The site on this CAP domain-containing protein, from Alphaproteobacteria, poses a mixed chemical problem. It presents a strand edge, aromatic side chains and polar loops, so a binder must cover greasy surface while finding partners for the polar groups it buries.

Target: MTRFDEVGMRIGKFLRPYAVIWPALTAALVMPSAASAMLPREIQARLLAAHNVARTEVGVPAMHWDDRLATDAEQWARHLARINALVHWGAQGEPDNQEGENLWMGSRGYFPVEQMVGTWAAEKAAFRRARSWEDNFQSVGHYTQMVWRSSTRVGCAIASNAQNDFLVCRYSPQGNFFGQKPY

Starting minibinder: MPFVEIETRYNMNTEGMSPEEKERLLRELMERALRDAEERLESGDLRIIEKEVLFRVDGEVVVFKFEKEED

In silico complex, binder last:
Amino acid sequence: MTRFDEVGMRIGKFLRPYAVIWPALTAALVMPSAASAMLPREIQARLLAAHNVARTEVGVPAMHWDDRLATDAEQWARHLARINALVHWGAQGEPDNQEGENLWMGSRGYFPVEQMVGTWAAEKAAFRRARSWEDNFQSVGHYTQMVWRSSTRVGCAIASNAQNDFLVCRYSPQGNFFGQKPY
Amino acid sequence: MPFVEIETRYNMNTEGMSPEEKERLLRELMERALRDAEERLESGDLRIIEKEVLFRVDGEVVVFKFEKEED
């Protein structure tokens, strides 16, 4: 595990940054359950539609639902619900799956799926004001993944614990490439 | 008030960069992410205690993490 040398790195007022780097080598594979519990088709359709409304607004072709991405998302959403935190796939040494990933966590039972996806889509306003999406990538990056032209498939899942709901959406091909535009 | 938190992933192709250029780029990205996180803290938008920013860089996973300074 490699950390950045703090020499030469700007120290913030309130926060200390550091980096964890994982090699690209494949770790031991986790065998997913063959009979995973997927979201009801109505909820899948609503999640897909929320993405495709945003894509239609900017003239980007519709995404298609992908059950394999949804299965991957369900596996991760259950993990997030267990640990009660938002952590990306890969951040704890998971092997690179080359999937894009949007995460949402919020108070249990307060938000329909349209509002969950809506928090990502709302970044469109910041995206329209930016000279480049990369200049303000943390404020626009959920939206840019949703509308990334070359991302053609999406699959999502929701898991819950006593306190929170967790939404995971996976995208293929992955988007949010620095040096490229979403559309 | 209900709590909401969101995250996303980023990708970077550094093919053709020297190791020195790649390190410089990653340092710049870390500094930009830190600046953005502190601006959000100052505006009251988010709590950044366990916030992560994840990049996939030529097949490597690089995670920027932020911790509160001790008093």

All structures here are computed, and each outcome comes from comparing predicted interfaces rather than from measurement. Every swap is made in the binder and judged against the baseline, the best design so far.

## Step 1

The swaps p.Arg40Ser and p.Leu41Met alter helix residues that graze target Gln138 and Ser139 and rest on target Phe14, respectively. No appreciable change is expected. Neither replacement keeps a steady contact, suggesting the old ones contribute little.

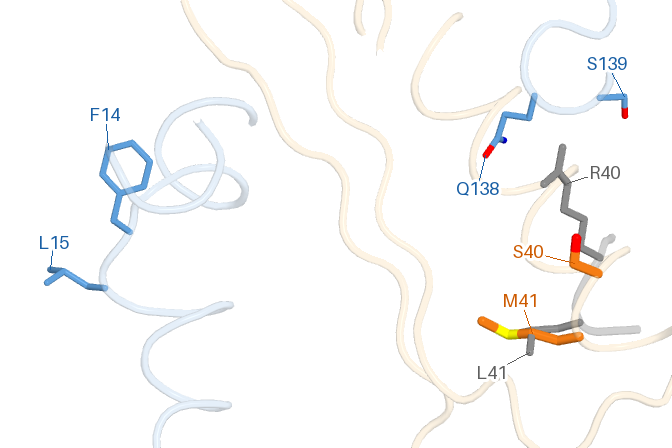
Swaps p.Arg40Ser and p.Leu41Met near target Phe14 and Gln138, with old side chains gray, new ones orange and target residues blue. Each close-up shows one of several predicted models, with close polar atoms joined by dashes; some don't hold up in repeat predictions, and the text doesn't count them.

## Step 2

Helix residue Leu26 touches target Phe4, and Arg27 brushes target Gly8. With p.Leu26Ile and p.Arg27Met, the expected effect is neutral. Ile26 keeps Phe4 and Met27 meets target Val7, without evident benefit.

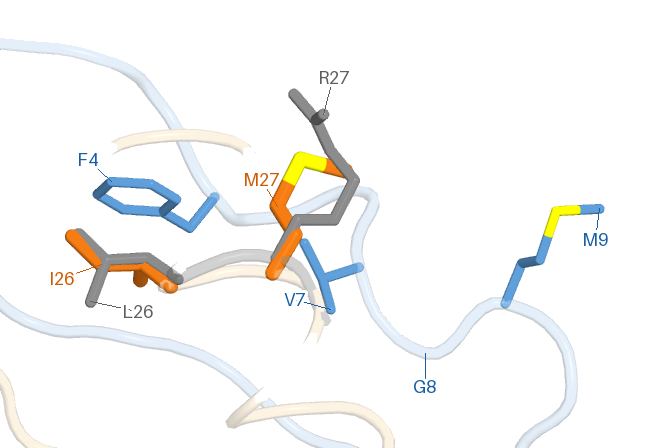
Swaps p.Leu26Ile and p.Arg27Met near target Phe4, Val7 and Gly8.

## Step 3

Next come p.Glu5Arg and p.Asp36Gln. Glu5, in the first strand, lies against target Leu86 and Met105; helix residue Asp36 skims target Asn136, Gln138 and Ser139. The pair is expected to help and becomes the baseline. Arg5 retains backbone pairing with Met105, while Gln36 packs along target residues 136–138 and hydrogen-bonds to the backbone of target Asp135 and Gln138. The longer, neutral amide plausibly suits these groups, though either swap could be responsible.

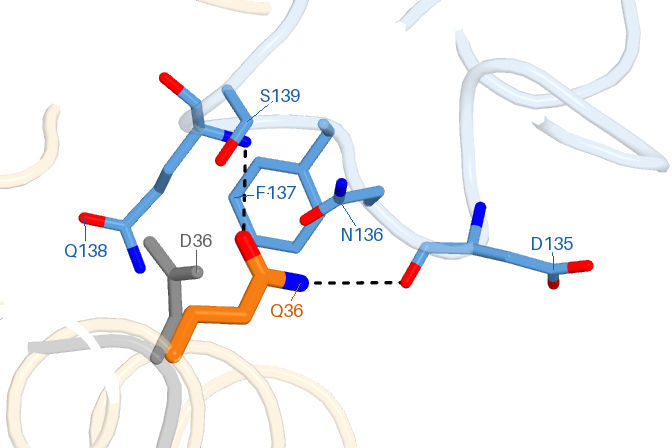
Swap p.Asp36Gln beside target Asp135 through Ser139.

## Step 4

In the fourth strand, p.Phe64Ile and p.Glu67Tyr replace residues contacting target Ala19 and target Arg16 and Tyr18, respectively. Together they are expected to hurt. Both positions lose steady contact and the binder shifts, perhaps because backbone pairing with Arg16 is gone.

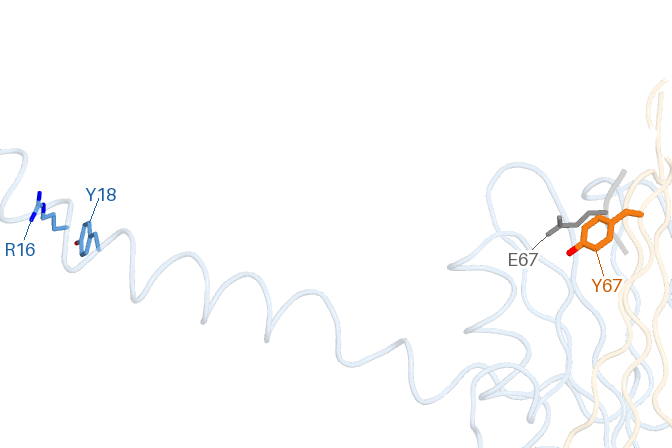
Swap p.Glu67Tyr near target Arg16 and Tyr18.

## Step 5

The swap p.Arg9Lys changes a loop residue that packs against target His88, salt-bridges to target Glu101 and lies near target Arg170. It is expected to help and is carried forward. Lys9 gives up the salt bridge but pairs with the Glu101 backbone and avoids the close approach to Arg170. Less charge repulsion may explain the gain.

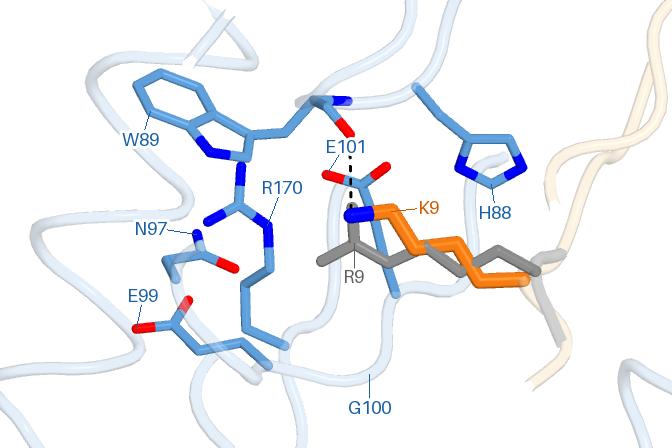
Swap p.Arg9Lys among target His88, Glu101 and Arg170.

## Step 6

Thr8, in the first strand, hydrogen-bonds to target His88, Glu101, Asn102, His142 and Asn176. Introducing p.Thr8Pro is expected to hurt. Pro8 still packs against target Gly141 and His142, but of those bonds only the one to His88 survives. Proline has neither a hydroxyl nor a backbone NH, which likely accounts for the cost.

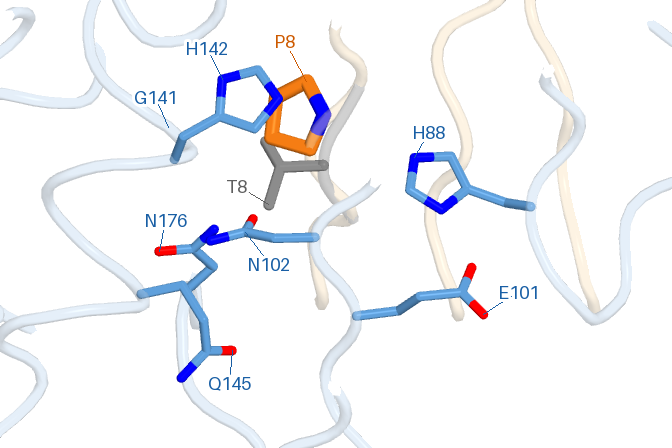
Swap p.Thr8Pro among target His88, Asn102, His142 and Asn176.

## Step 7

Here p.Thr8Pro, at that same polar position, joins p.Val4Ile, at a strand residue resting on target Trp104 and Phe111. This combination is expected to hurt greatly. Pro8 loses the same bonds, while Ile4 also reaches target Thr119. The deeper loss suggests the extra bulk fits poorly, at least alongside proline.

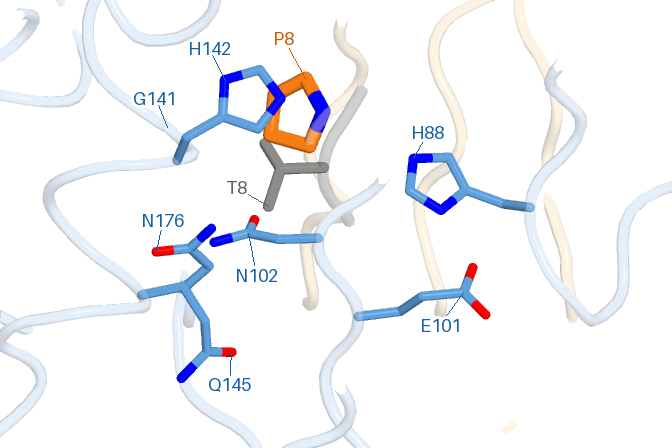
Swap p.Thr8Pro with target Glu101, Asn102 and His142.

## Step 8

The helix receives p.Glu38Asp and p.Glu42Ala. Glu38 hydrogen-bonds to the target backbone from Lys13 to Leu15, and Glu42 touches target Phe14. The shortened pair is expected to hurt. Ala42 keeps Phe14, but Asp38 loses Leu15, possibly for lack of reach.

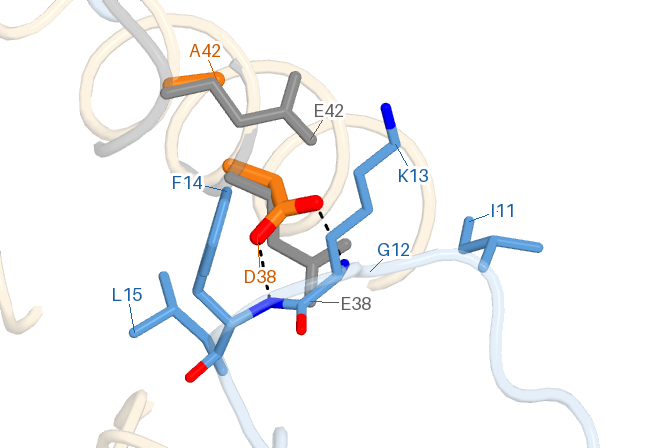
Swaps p.Glu38Asp and p.Glu42Ala beside target Lys13, Phe14 and Leu15.

## Step 9

Helix residue Ala33 makes a backbone hydrogen bond to target Gln138, and Glu67 binds target Arg16 and Tyr18. Substituting p.Ala33Val and p.Glu67Leu is expected to hurt. Val33 touches target Phe137 and Leu67 target Glu6; the new packing apparently fails to repay the lost hydrogen bonds.

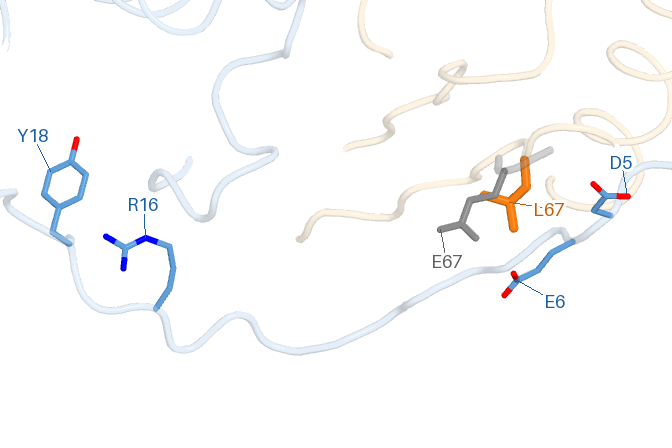
Swap p.Glu67Leu near target Glu6, Arg16 and Tyr18.

## Step 10

The swaps are p.Ile6Thr and p.Leu26Phe. Strand residue Ile6 nestles against target Trp104, Trp120 and His142, while Leu26 now lacks a steady partner. They are expected to hurt. Phe26 meets target Phe4, and Thr6 keeps the same neighbours. A smaller, polar residue may suit those rings less well, though its effect is not isolated.

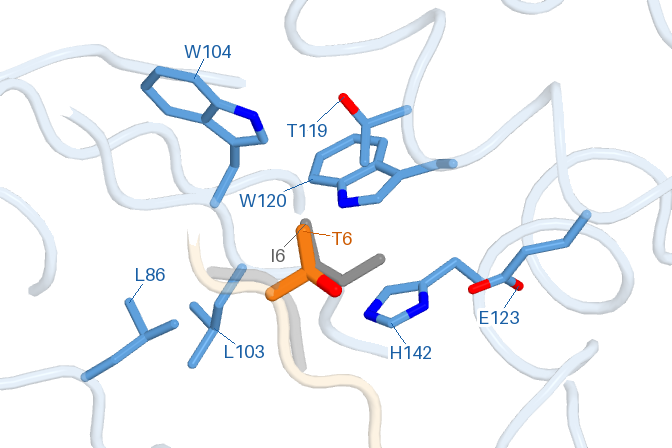
Swap p.Ile6Thr against target Trp104, Trp120 and His142.

## Step 11

Val53, in the third strand, leans on target Gln138. On its own, p.Val53Ser is expected to hurt. Ser53 hydrogen-bonds to Gln138, but the binder shifts, suggesting that valine's packing or its preference for strands matters more.

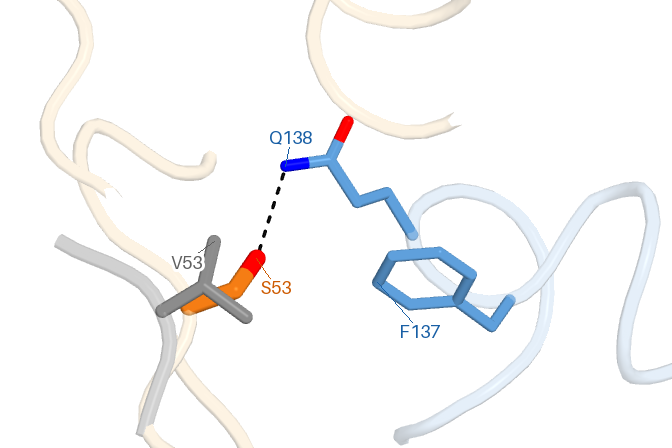
Swap p.Val53Ser near target Phe137 and Gln138.

## Step 12

This step combines p.Arg27Lys, at a residue grazing target Val7, with p.Phe55His, at a third-strand residue against target Phe137 and Phe178. It is expected to hurt severely. No reliable placement emerges, so new contacts cannot be read. A more polar ring against the phenylalanines is a plausible but unproven cause.

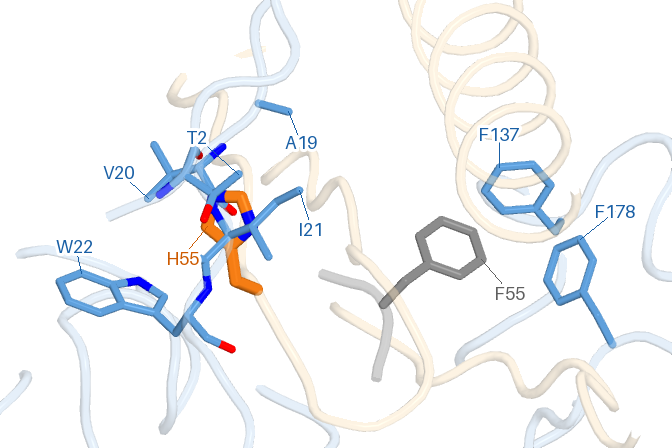
Swap p.Phe55His near target Phe137 and Phe178, with the variant overlaid on the earlier pose.

## Step 13

The swap p.Glu7His alters a strand residue touching target Leu86, His88 and Leu103. It is expected to make little difference, and the baseline stays. His7 preserves these contacts and adds a hydrogen bond to the Leu86 backbone. Unchanged backbone bonding to target Leu103 and His142 may explain the tolerance.

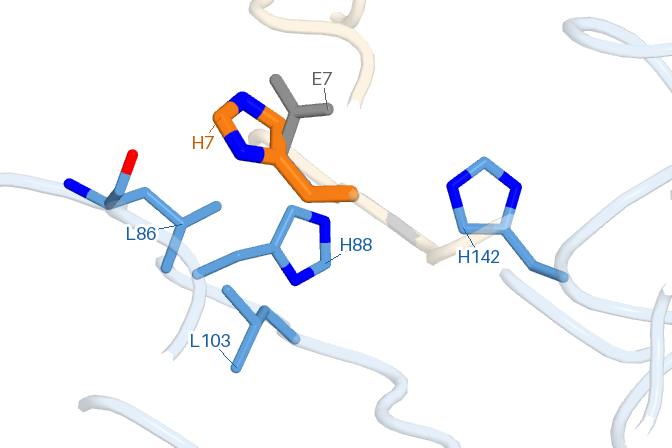
Swap p.Glu7His beside target Leu86, His88 and Leu103.

## Step 14

With p.Ile6Met and p.Thr8Tyr, both the residue against the target tryptophans and the one bonded to target Asn102 and Asn176 change. They are expected to hurt badly. Met6 extends to target Thr119, and Tyr8 finds target Glu123 and Gln138 but loses both asparagines. Binder Glu7 also unpairs from target Leu103, suggesting that added bulk pries the strand away.

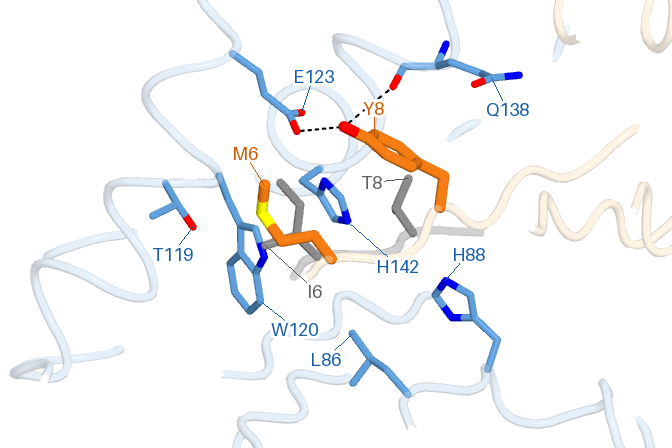
Swaps p.Ile6Met and p.Thr8Tyr near target Trp120, Glu123 and His142.

## Step 15

The helix swaps p.Arg32Lys and p.Arg40Ile replace one arginine bonded to target Glu134 and Asp135 and another skimming target Gln138 and Ser139. They are expected to help, giving a new baseline. Lys32 and binder Leu29 now pack against target Phe137, and Ile40 against Gln138. Closer nonpolar contact may outweigh the lost Asp135 salt bridge, although neither swap is tested alone.

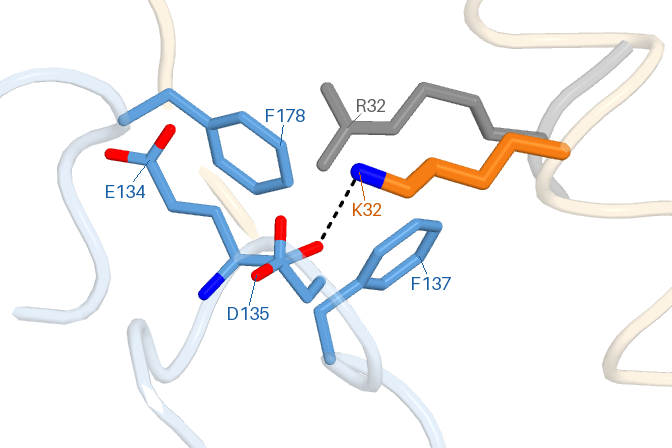
Swap p.Arg32Lys near target Glu134, Asp135 and Phe137.

## Step 16

Now p.Ile6Met and p.Glu7His come together, at residues facing target Trp104 and Trp120 and target Leu86 and Leu103, respectively. The pair is expected to hurt greatly. Met6 again reaches target Thr119, the binder shifts, and its Thr8 loses the bond to target Asn176. Since His7 alone is neutral on the earlier baseline, methionine is the likelier cause.

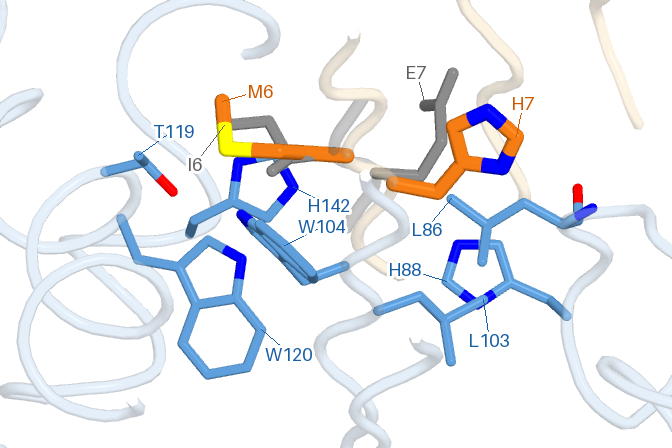
Swaps p.Ile6Met and p.Glu7His near target Leu103, Trp104 and Thr119.

## Step 17

The swaps p.Lys9Thr and p.Gln36Ile replace residues hydrogen-bonded to target Glu99 and Gln174 and to the target backbone around Phe137, respectively. They are expected to hurt heavily. Thr9 keeps backbone pairing with target Glu101 but loses Glu99 and Gln174, while Ile36 packs without hydrogen bonding. Either loss could be responsible.

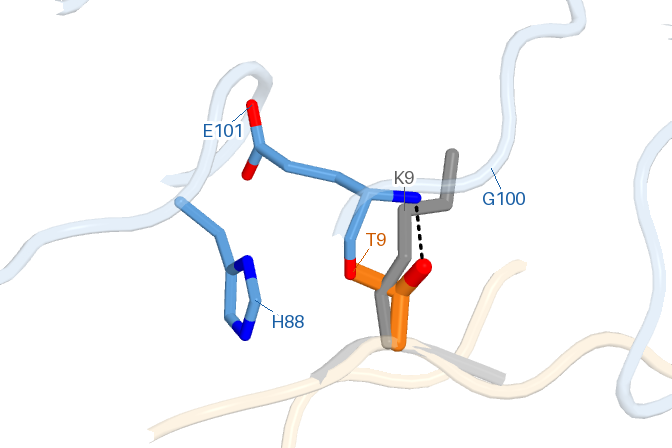
Swap p.Lys9Thr near target His88, Gly100 and Glu101, with the old binder overlaid on the new pose.

## What the predictions favor

The best design comes from step 15 and carries p.Glu5Arg, p.Arg9Lys, p.Arg32Lys, p.Asp36Gln and p.Arg40Ile. Its interface is confidently modelled and predicted to be far better than the starting one.

Final binder: MPFVRIETKYNMNTEGMSPEEKERLLRELMEKALRQAEEILESGDLRIIEKEVLFRVDGEVVVFKFEKEED

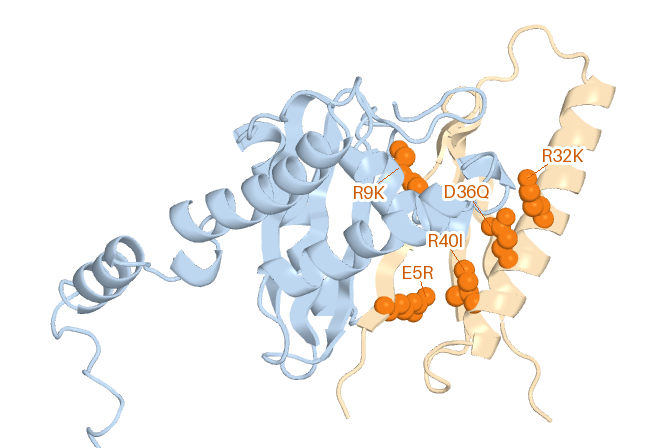
The final complex, with the target pale blue, the binder pale orange and changed side chains as orange spheres.

The predictions favor a binder strand paired along target Glu101 to Ser107. Compact, branched Val4 and Ile6 suit the target's Trp104 patch, and Thr8 supplies a small hydroxyl-bearing side chain for target Asn102 and Asn176. Binder position 7 accepts glutamate or histidine, while position 9, near target Arg170, prefers lysine to arginine.

Around target Phe137, Gln138 and Phe178, the favored binder offers aromatic Tyr10 and Phe55, aliphatic packing from Leu29, Lys32, Ile40 and Val53, and the Gln36 amide for backbone hydrogen bonds. Contacts with the target's N-terminal segment are less certain, being absent from the final model.

The predictions discourage proline at binder position 8 and serine at 53. With less certainty, because the evidence comes from paired swaps, they also discourage methionine or threonine at 6, tyrosine at 8 and histidine at 55.